# Engineering a Nanobody Against Tse2

The target is a Tse2 ADP-ribosyltransferase toxin domain-containing protein from Pseudomonadota.

Target sequence: MFPMEFYILPEELFRLGNSTSPKLANVRARDVDIIEINGIKVIIANGKGISVFDKVGINESPMTGWAWRFAPNTRPPVGLKMVQDKPHHYCISPACNMPVDKYKGLLEEMALIATRVFKKEGKFA

Starting nanobody, numbered sequentially along the chain: QLQLVESGGGLVQAGGSMRLSCAASRNIGNLVSGWHRQAPGKQRELVAKILRRAINYADSVKGRFTISRDNTKNTVYLQMNSLKVEDTAVYYCAAENLRLGKEYWGQGTQVTVSS

The two are predicted to dock like this:
């Protein structure tokens, strides 16, 4: 039953990025909901966030790039949680409302615990 | 921009210890900082990296090496214990701005582990 929340990764998860980064901190407007309070942009903790995929999800993606792996049972930095909103897809979500810059900082910390594992080729199928 | 200067390398017997330091020319608290190494004829490989509370070690050094950072001194350290001949390499300090994709590298310091 979705959505499901986790504070430890329930399985290995993957993110497509480039050769040096899983690009977790590249937060776009469609990734999260933002309000502005006194000139400070604040992300609303509602289960949205930066996408990661299990093995099935990454294999089904038409995108190319370097695959970055998060091991199962990894604990995200304090302040983040994992939200599975559908099969094979998770969001790395803020656990509470927070400034956008704090969320990006936590995502940079999350990125350190990923390992680059392979280059996903082939988008000619 | 950002200058990184390594120190502390040299010759050490296998089983010994050595501490490397990397002095940064400005605050690097919001940058990923770390150490890479390159042995002759091999590709440069990650040794350890740190950002705030997050740390990652290469499997080959886990339990033997410890990375730390002193933000008041803009300095990153690598404590290397139980050194092996295969740890012989040039060790490079690096800092990364993940949001901009910019990397900064020191010139390297030689570590030689003799049997």
């Amino acid at each position: 039953m979705f959505p499901m929340e986790f504070y430890i990764l329930p399985e290995e998860l993957f993110r497509l990025g480039n050769s040096t980064s899983p690009k977790l901190a590249n937060v776009r407007a469609r990734d999260v909901d933002i309000i502005e309070i006194n000139g400070i942009k604040v992300i609303i903790a509602n289960g949205k966030g930066i996408s990661v995929f299990d093995k099935v999800g990454i294999n089904e993606s038409p995108m190319t790039g370097w695959a970055w792996r998060f091991a199962p049972n990894t604990r995200p930095p304090v302040g983040l949680k994992m939200v599975q909103d559908k099969p094979h897809h998770y969001c790395i979500s803020p656990a509470c409302n927070m400034p956008v810059d704090k969320y990006k900082g936590l995502l940079e910390e999350m990125a350190l615990i990923a390992t680059r594992v392979f280059k996903k080729e082939g988008k000619f199928a | 921009q950002l200058q990184l200067v390594e120190s502390g390398g040299g010759l050490v017997q296998a089983g010994g210890s050595m501490r490397l330091s990397c002095a940064a020319s400005r605050n690097i608290g919001n940058l990923v900082s770390g150490w890479h190494r390159q042995a002759p004829g091999k590709q440069r490989e990650l040794v350890a990296k740190i950002l705030r509370r997050a740390i990652n070690y290469a499997d080959s050094v886990k339990g033997r090496f410890t990375i730390s950072r002193d933000n008041t001194k803009n300095t990153v350290y690598l404590q290397m214990n139980s050194l092996k001949v295969e740890d012989t390499a040039v060790y490079y300090c690096a800092a990364e701005n993940l949001r901009l994709g910019k990397e900064y590298w020191g010139q390297g310091t030689q570590v030689t582990v003799s049997s």

All structures and binding effects described here are computed rather than measured, and they may be mistaken.

## Trial 1: R52Y and R99N

With the starting nanobody as the template, R52Y and R99N together are predicted to diminish binding sharply. In the template, Arg52 of CDR2 forms salt bridges with target Glu108 and Glu109 and a hydrogen bond to the backbone of target Gly105. Arg99 of CDR3 pairs with target Asp101 and Glu108. The variant cannot be placed reliably on the target. Removing two positive charges from an acidic patch is a plausible cause, although their separate effects are unknown. The template is kept.

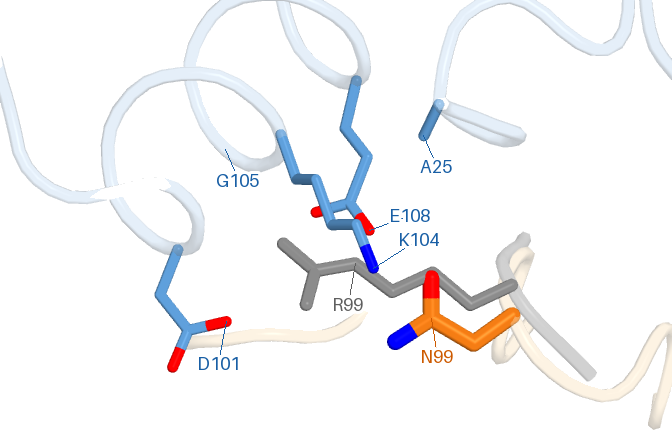
R99N overlaid on the template's pose near target Asp101, Lys104 and Glu108, with the old side chain in gray, the new one in orange and target residues in blue. Throughout, dashed lines are the polar contacts of just the one model drawn; a bond that most other predictions lack is treated as absent in the text.

## Trial 2: L51I, R53K and R99N

The combination of L51I, R53K and R99N ranks far lower than the template and is discarded. In CDR2, Leu51 rests against target Glu108, Glu109 and Leu112, while Arg53 only grazes Glu109. No dependable complex emerges for the variant. The loss of the Arg99 salt bridges is again a suspect, but even a conservative change from leucine to isoleucine could disturb a close fit.

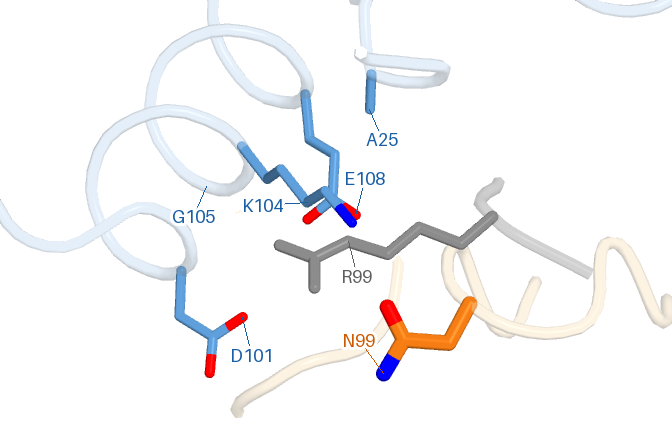
R99N superimposed on the template's pose, beside target Asp101, Lys104 and Glu108.

## Trial 3: A54L

The CDR2 mutation A54L is computed to be strongly unfavorable. Ala54 sits against target Glu109 and Leu112, and the leucine variant has no well-defined binding position. In this template's orientation, there may be too little room for a side chain much larger than a methyl group. Alanine stays.

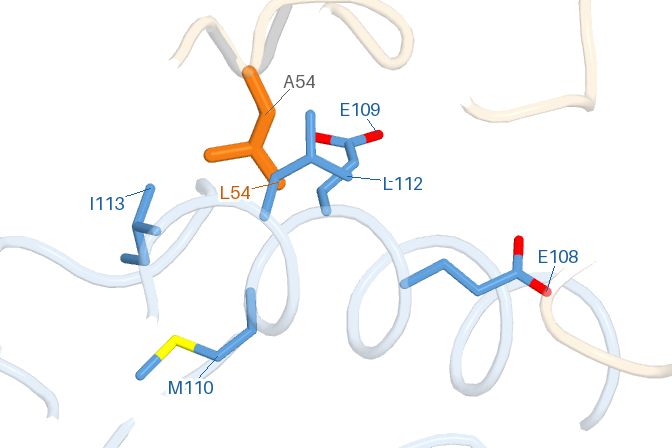
A54L overlaid on the template's pose, with target Glu109, Leu112 and Ile113.

## Trial 4: R52Y and R99E

Pairing R52Y with R99E makes the nanobody much less likely to bind, by the model. Both arginines that bridge to target Glu108 are removed, and no reliable pose results. Glutamate at binder position 99 would also bring a negative charge toward target Asp101 and Glu108, probably replacing attraction with repulsion. The template is unchanged.

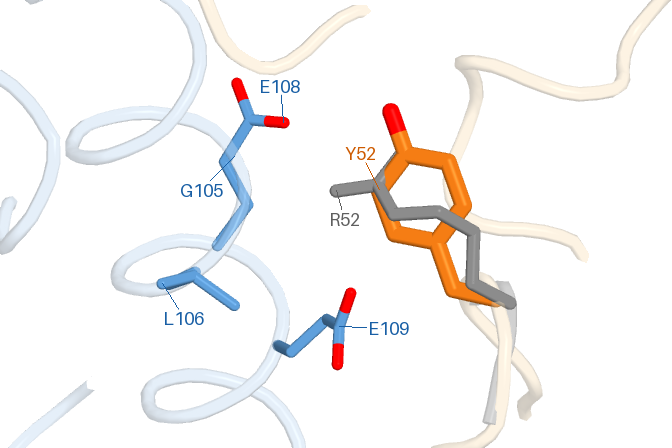
R52Y placed on the template's pose near target Gly105, Glu108 and Glu109.

## Trial 5: G101D

G101D, in CDR3, is predicted to be tolerated, ranking about level with the template. Binder Gly101 has no stable contact with the target, whereas the aspartate forms a salt bridge with target Lys23. A new ion pair need not bring a net gain, since its attraction may be offset by the cost of stripping water from both charges. The mutation is not adopted here.

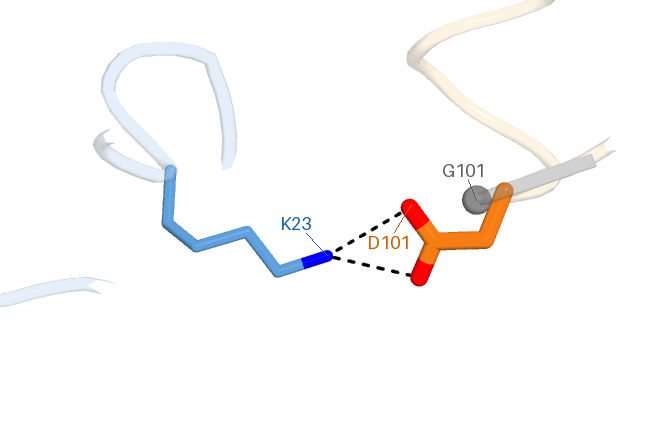
G101D beside target Lys23.

## Trial 6: L98K

L98K is predicted to be severely damaging. Leu98 of CDR3 lies against target Glu108, so lysine might seem a natural partner, yet the variant finds no convincing placement. Glutamate has nonpolar methylene groups as well as a charged tip, and leucine may fit against these better than a flexible, charged side chain can. Leu98 is retained.

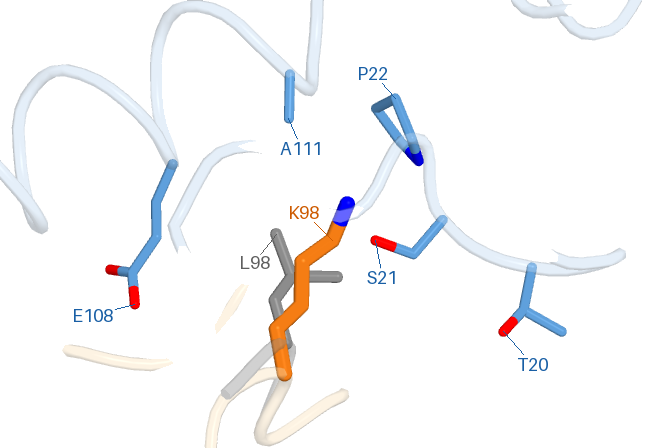
L98K overlaid on the template's pose, with target Thr20, Ser21 and Glu108.

## Trial 7: L51V

L51V alone ranks far below the template and is rejected. Binder Leu51 spans Glu108, Glu109 and Leu112 on a target helix, and with valine the model cannot settle on a complex. Valine is still hydrophobic, but it is shorter and branches closer to the backbone. This suggests that the position depends on reach and shape as well as nonpolar character.

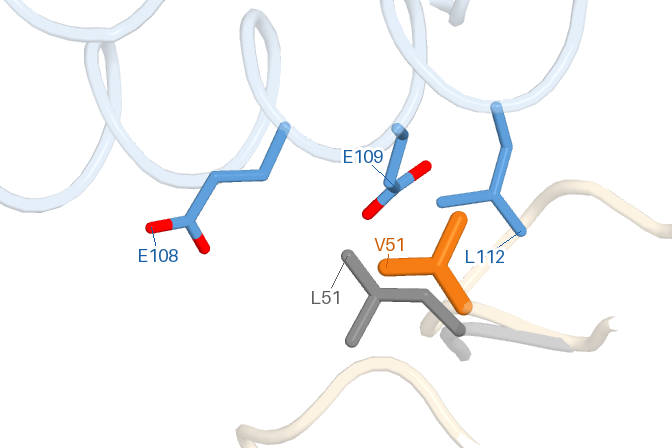
L51V superimposed on the template's pose beside target Glu108, Glu109 and Leu112.

## Trial 8: V32E, N56K and G101D

Together, V32E, N56K and G101D are predicted to boost binding greatly, and this variant becomes the template. In CDR1, Val32 lies against target Leu112, which Glu32 only brushes. In CDR2, Asn56 hydrogen-bonds to the backbone of target Leu112, while the longer Lys56 reaches the backbones of both Leu112 and Ala114. Binder Asp101 meets target Lys23 and hydrogen-bonds to Asn26, where glycine had no lasting contact.

The whole nanobody also shifts. New hydrogen bonds join its Arg44 backbone to target Arg116, its Glu96 to target Thr20, and its Leu98 backbone to that of target Asn26. In exchange, binder Leu51 and Arg52 give up some packing on the helix. The broader network may explain the gain, but no single mutation can be credited.

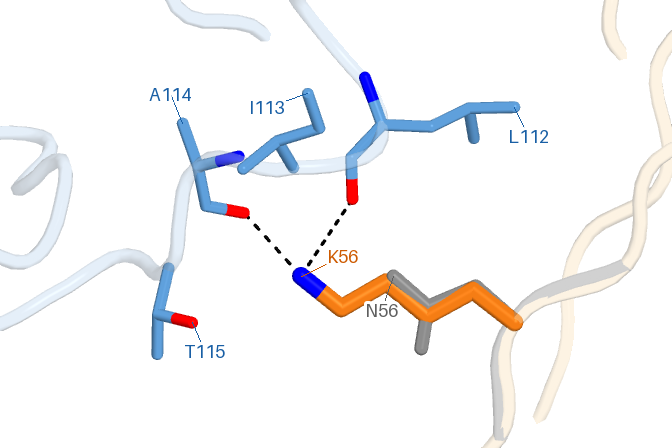
N56K near target Leu112, Ala114 and Thr115, with the previous binder overlaid on the variant's pose.

## Trial 9: E103D

The CDR3 mutation E103D is computed to be unfavorable relative to the new template. Glu103 lightly touches target Asn18 and Thr20, and the shorter aspartate keeps only a faint contact with Thr20. The backbone hydrogen bond between binder Leu98 and target Asn26 also disappears, suggesting that a peripheral side chain can affect how the loop sits. Glu103 stays.

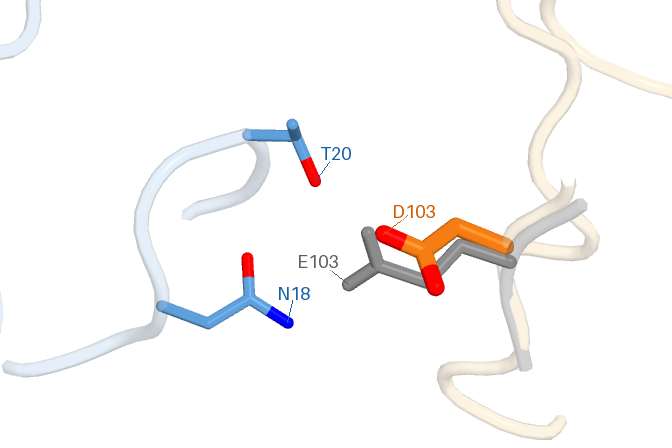
E103D with target Asn18 and Thr20.

## Trial 10: L98S and E103L

L98S with E103L is predicted to diminish binding steeply, and neither is kept. In the template, Leu98 contacts target Glu108 and bonds through its backbone to Asn26, while binder Glu103 skims target Asn18 and Thr20. The variant's position is uncertain. Serine could in principle preserve a backbone bond, so lost side-chain packing is one possible cause, and the loss of polarity at position 103 is another.

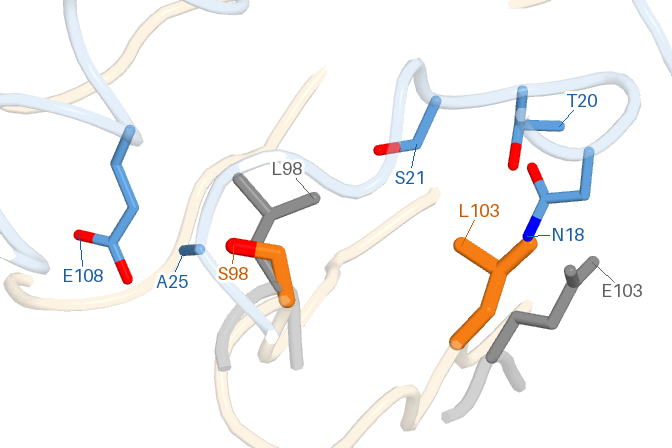
L98S and E103L among target Asn18, Thr20 and Glu108.

## Trial 11: E32V and E103D

Combining the reversion E32V with E103D ranks much lower than the template. Val32 regains close contact with target Leu112, but Asp103 no longer touches the target steadily. The pose shifts, bringing binder Leu51, Arg52 and Ala54 against target Glu109, as in the starting design. Hydrogen bonds from binder Arg44, Lys56 and Glu96 to target Arg116, Leu112 and Thr20, respectively, are lost.

Because E103D alone costs less, Glu32 may help maintain the newer orientation despite its minimal direct contact. The template is retained.

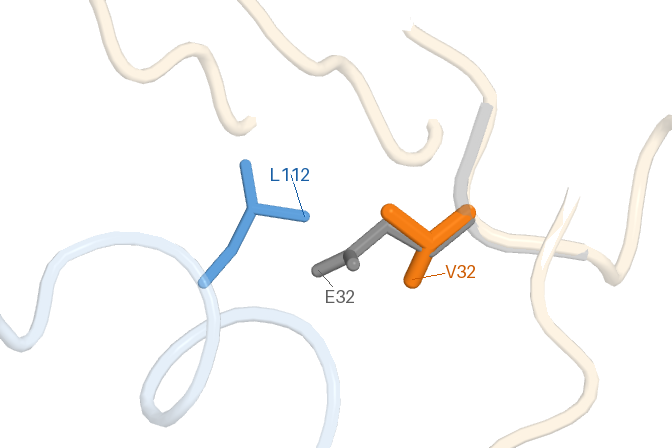
E32V beside target Leu112, with the template overlaid on the variant's pose.

## Trial 12: D101T

D101T is predicted to be highly damaging and is set aside. Binder Asp101 nestles against target Lys23 and Asn26, hydrogen-bonding to the latter, whereas the threonine variant yields no trustworthy pose. A carboxylate probably suits this site better than a neutral, branched side chain. Since glycine and aspartate rank alike in trial 5, the value of the charge may depend on the orientation.

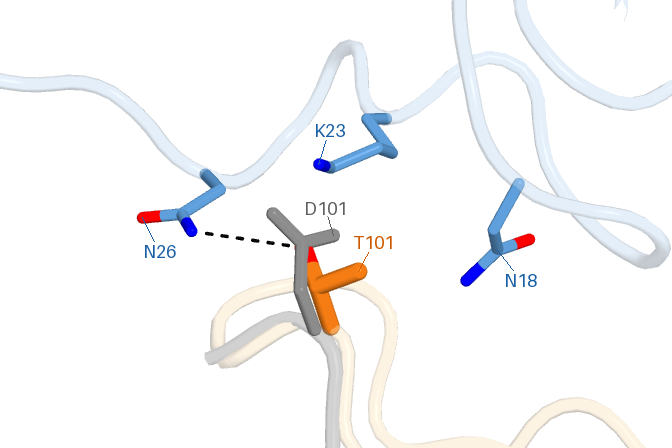
D101T with target Asn18, Lys23 and Asn26.

## Trial 13: A54L

On the current template, A54L is predicted to be strongly advantageous, and it is carried forward. Ala54 now only grazes target Leu112. Leucine reaches across to lie against both Glu109 and Leu112, and binder Lys56 gains packing against Leu112 as well.

This same mutation is strongly unfavorable in trial 3. The shift in trial 8 appears to have opened space that a larger hydrophobic side chain can fill, which shows why a rejected mutation can deserve another test once the pose changes.

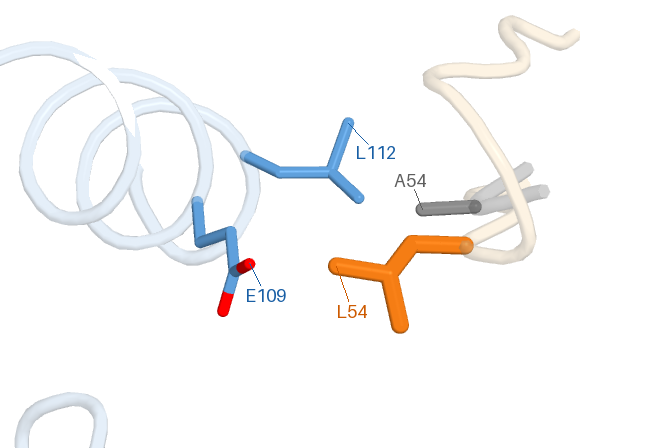
A54L beside target Glu109 and Leu112.

## Trial 14: R53S and E96I

R53S and E96I together are computed to be favorable, and both enter the template. Neither arginine nor serine at CDR2 position 53 holds a steady contact with the target. In CDR3, Ile96 trades the hydrogen bond of Glu96 to target Thr20 for packing against the same residue, whose methyl group offers a nonpolar surface. Binder Glu103 also gains a hydrogen bond to target Asn18 and closer contact with Thr20. The contact changes center on CDR3, but the two mutations are not tested separately.

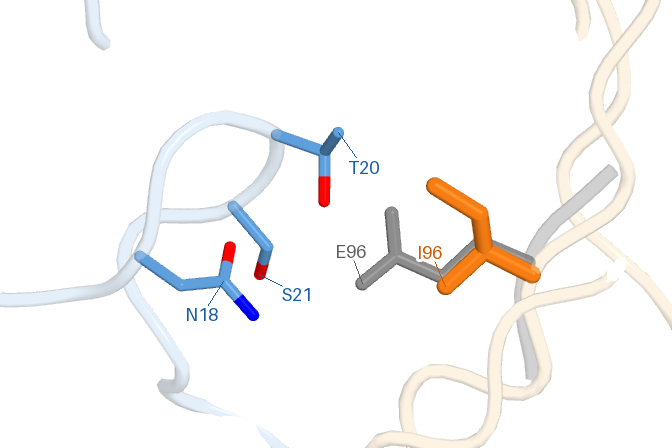
E96I with target Asn18, Thr20 and Ser21.

## Trial 15: K56V, R99Y and D101Y

With K56V, R99Y and D101Y, the nanobody is far less likely to bind, by the model, so the template stands. Binder Lys56 hydrogen-bonds to target Leu112, Ala114 and Thr115, Arg99 bridges to target Asp101 and Glu108, and the binder's own Asp101 bonds to target Asn26. All three charged groups are removed, and no credible complex is found. Any of these losses could contribute.

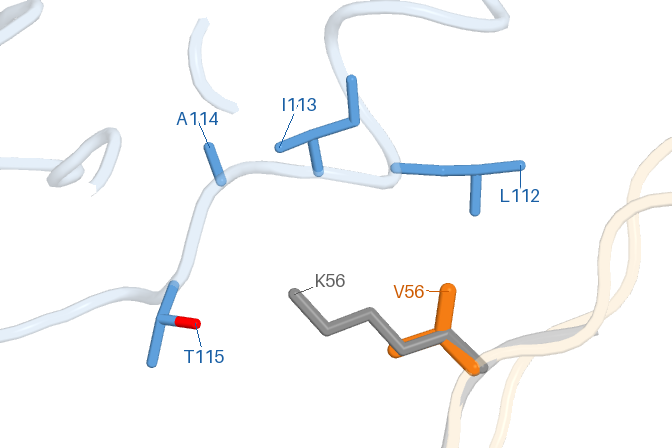
K56V overlaid on the template's pose near target Leu112, Ala114 and Thr115.

## Trial 16: L51N and L100H

The pair L51N and L100H ranks far lower and is dropped. Binder Leu51 fits against target Glu108 and Leu112, but the polar Asn51 scarcely reaches either, and neighboring Arg52 loses its salt bridge to target Glu109. At CDR3 position 100, leucine and histidine both merely brush target Asn26. The contacts suggest a loosening of CDR2, although an effect of His100 cannot be excluded.

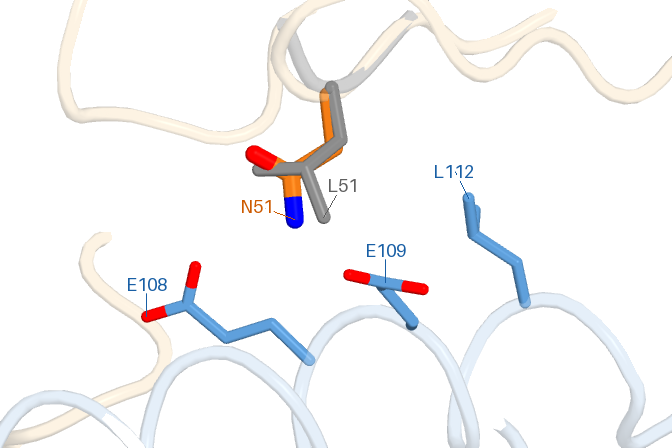
L51N beside target Glu108, Glu109 and Leu112.

## Trial 17: L51K, R99Y and D101Q

L51K, R99Y and D101Q are jointly computed to be very unfavorable. The variant has no reliable pose, so only the template's contacts offer clues. Lys51 would put a charge beside target Leu112, Tyr99 cannot form salt bridges with the acidic patch, and Gln101 removes the negative charge near target Lys23. None of the three is adopted.

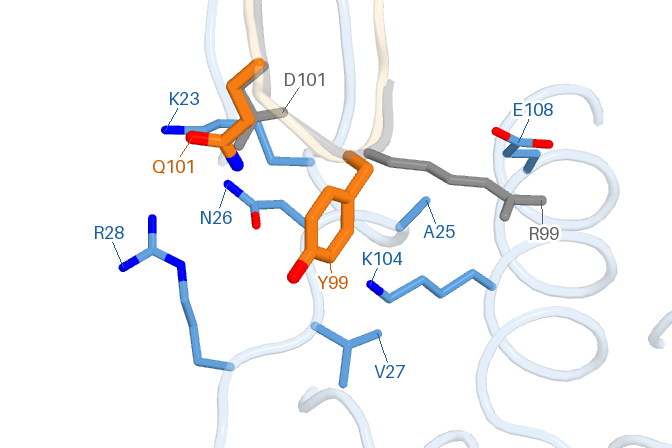
R99Y and D101Q placed on the template's pose, with target Lys23, Asn26, Lys104 and Glu108.

## Trial 18: L51Y

L51Y is predicted to diminish binding substantially. Tyrosine preserves leucine's contacts with target Glu108 and Leu112 and adds a hydrogen bond to Glu108, while binder Arg99 gains one to the backbone of target Asp101. However, binder Arg52 loses its bond to target Gly105, and Lys56 loses both its bond and its packing with target Leu112. The bulky ring seems to gain its contacts at the expense of its CDR2 neighbors. Leu51 remains.

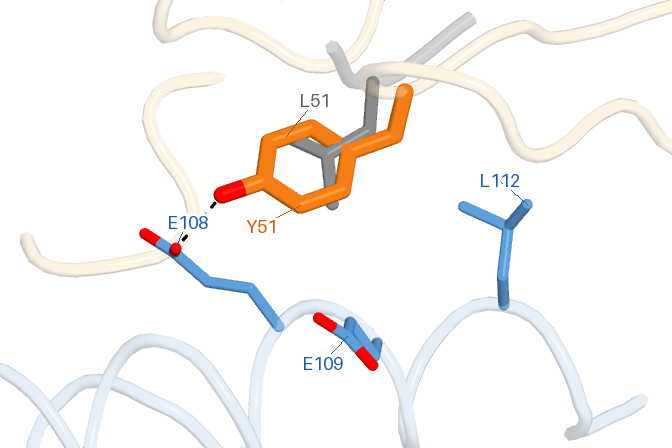
L51Y with target Glu108, Glu109 and Leu112.

## Trial 19: R99H and D101T

R99H with D101T is predicted to be severely damaging, leaving the template unchanged. The model gives no dependable placement. Histidine is shorter than arginine and mostly neutral, so it is unlikely to sustain the salt bridges to target Asp101 and Glu108. Yet D101T, which alters the binder's partner for target Lys23 and Asn26, is already very unfavorable alone in trial 12, so the cost of R99H remains unknown.

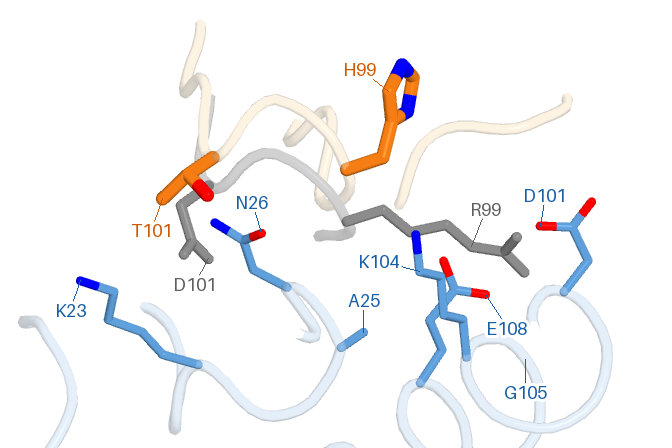
R99H and D101T overlaid on the template's pose near target Lys23, Asn26, Asp101 and Glu108.

## The final design

The best design is the template from trial 14, which carries V32E, R53S, A54L, N56K, E96I and G101D. It ranks far higher than the starting nanobody, and its interface is predicted with confidence.

Final sequence: QLQLVESGGGLVQAGGSMRLSCAASRNIGNLESGWHRQAPGKQRELVAKILRSLIKYADSVKGRFTISRDNTKNTVYLQMNSLKVEDTAVYYCAAINLRLDKEYWGQGTQVTVSS

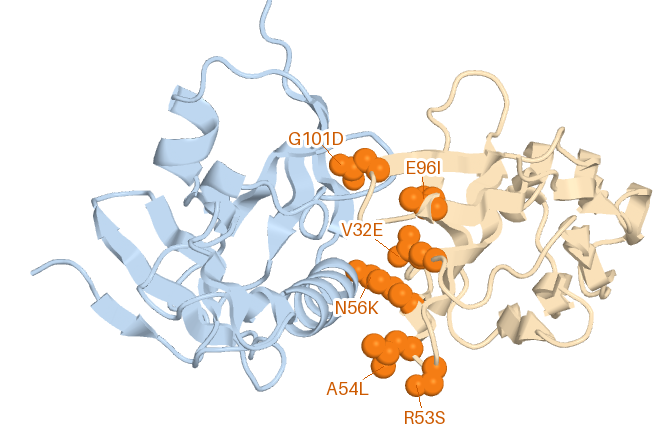
The final complex, with the target in pale blue, the binder in pale orange and side chains that differ from the start as orange spheres.

## What the target wants from a binder

Along the target's acidic helix, the predictions favor arginines at binder positions 52 and 99, pairing with target Asp101, Glu108 and Glu109. Every variant lacking either ranks far lower, although neither is mutated alone. Leucines at binder positions 51, 54 and 98 supply the packing around target Glu108, Glu109 and Leu112, with Leu54 favored only after the pose shifts. Binder Lys56 provides a long hydrogen-bond donor for the backbone at the helix's end, and Glu32 appears to support this orientation.

At the target loop from Asn18 to Asn26, the preferred design uses CDR3. Ile96 lies against target Thr20, Glu103 hydrogen-bonds to Asn18 and Thr20, and binder Asp101 and the Leu98 backbone engage Asn26. Framework residues Gln43, Arg44 and Trp105 extend the interface to target Trp66, Arg116 and Thr20, respectively.

The predictions argue against removing the two arginines, reshaping Leu51, making position 98 polar, shortening Glu103 or replacing binder Asp101 with threonine. Overall, they favor a binder that holds the helix and the loop at once, with side chains sized for that pose.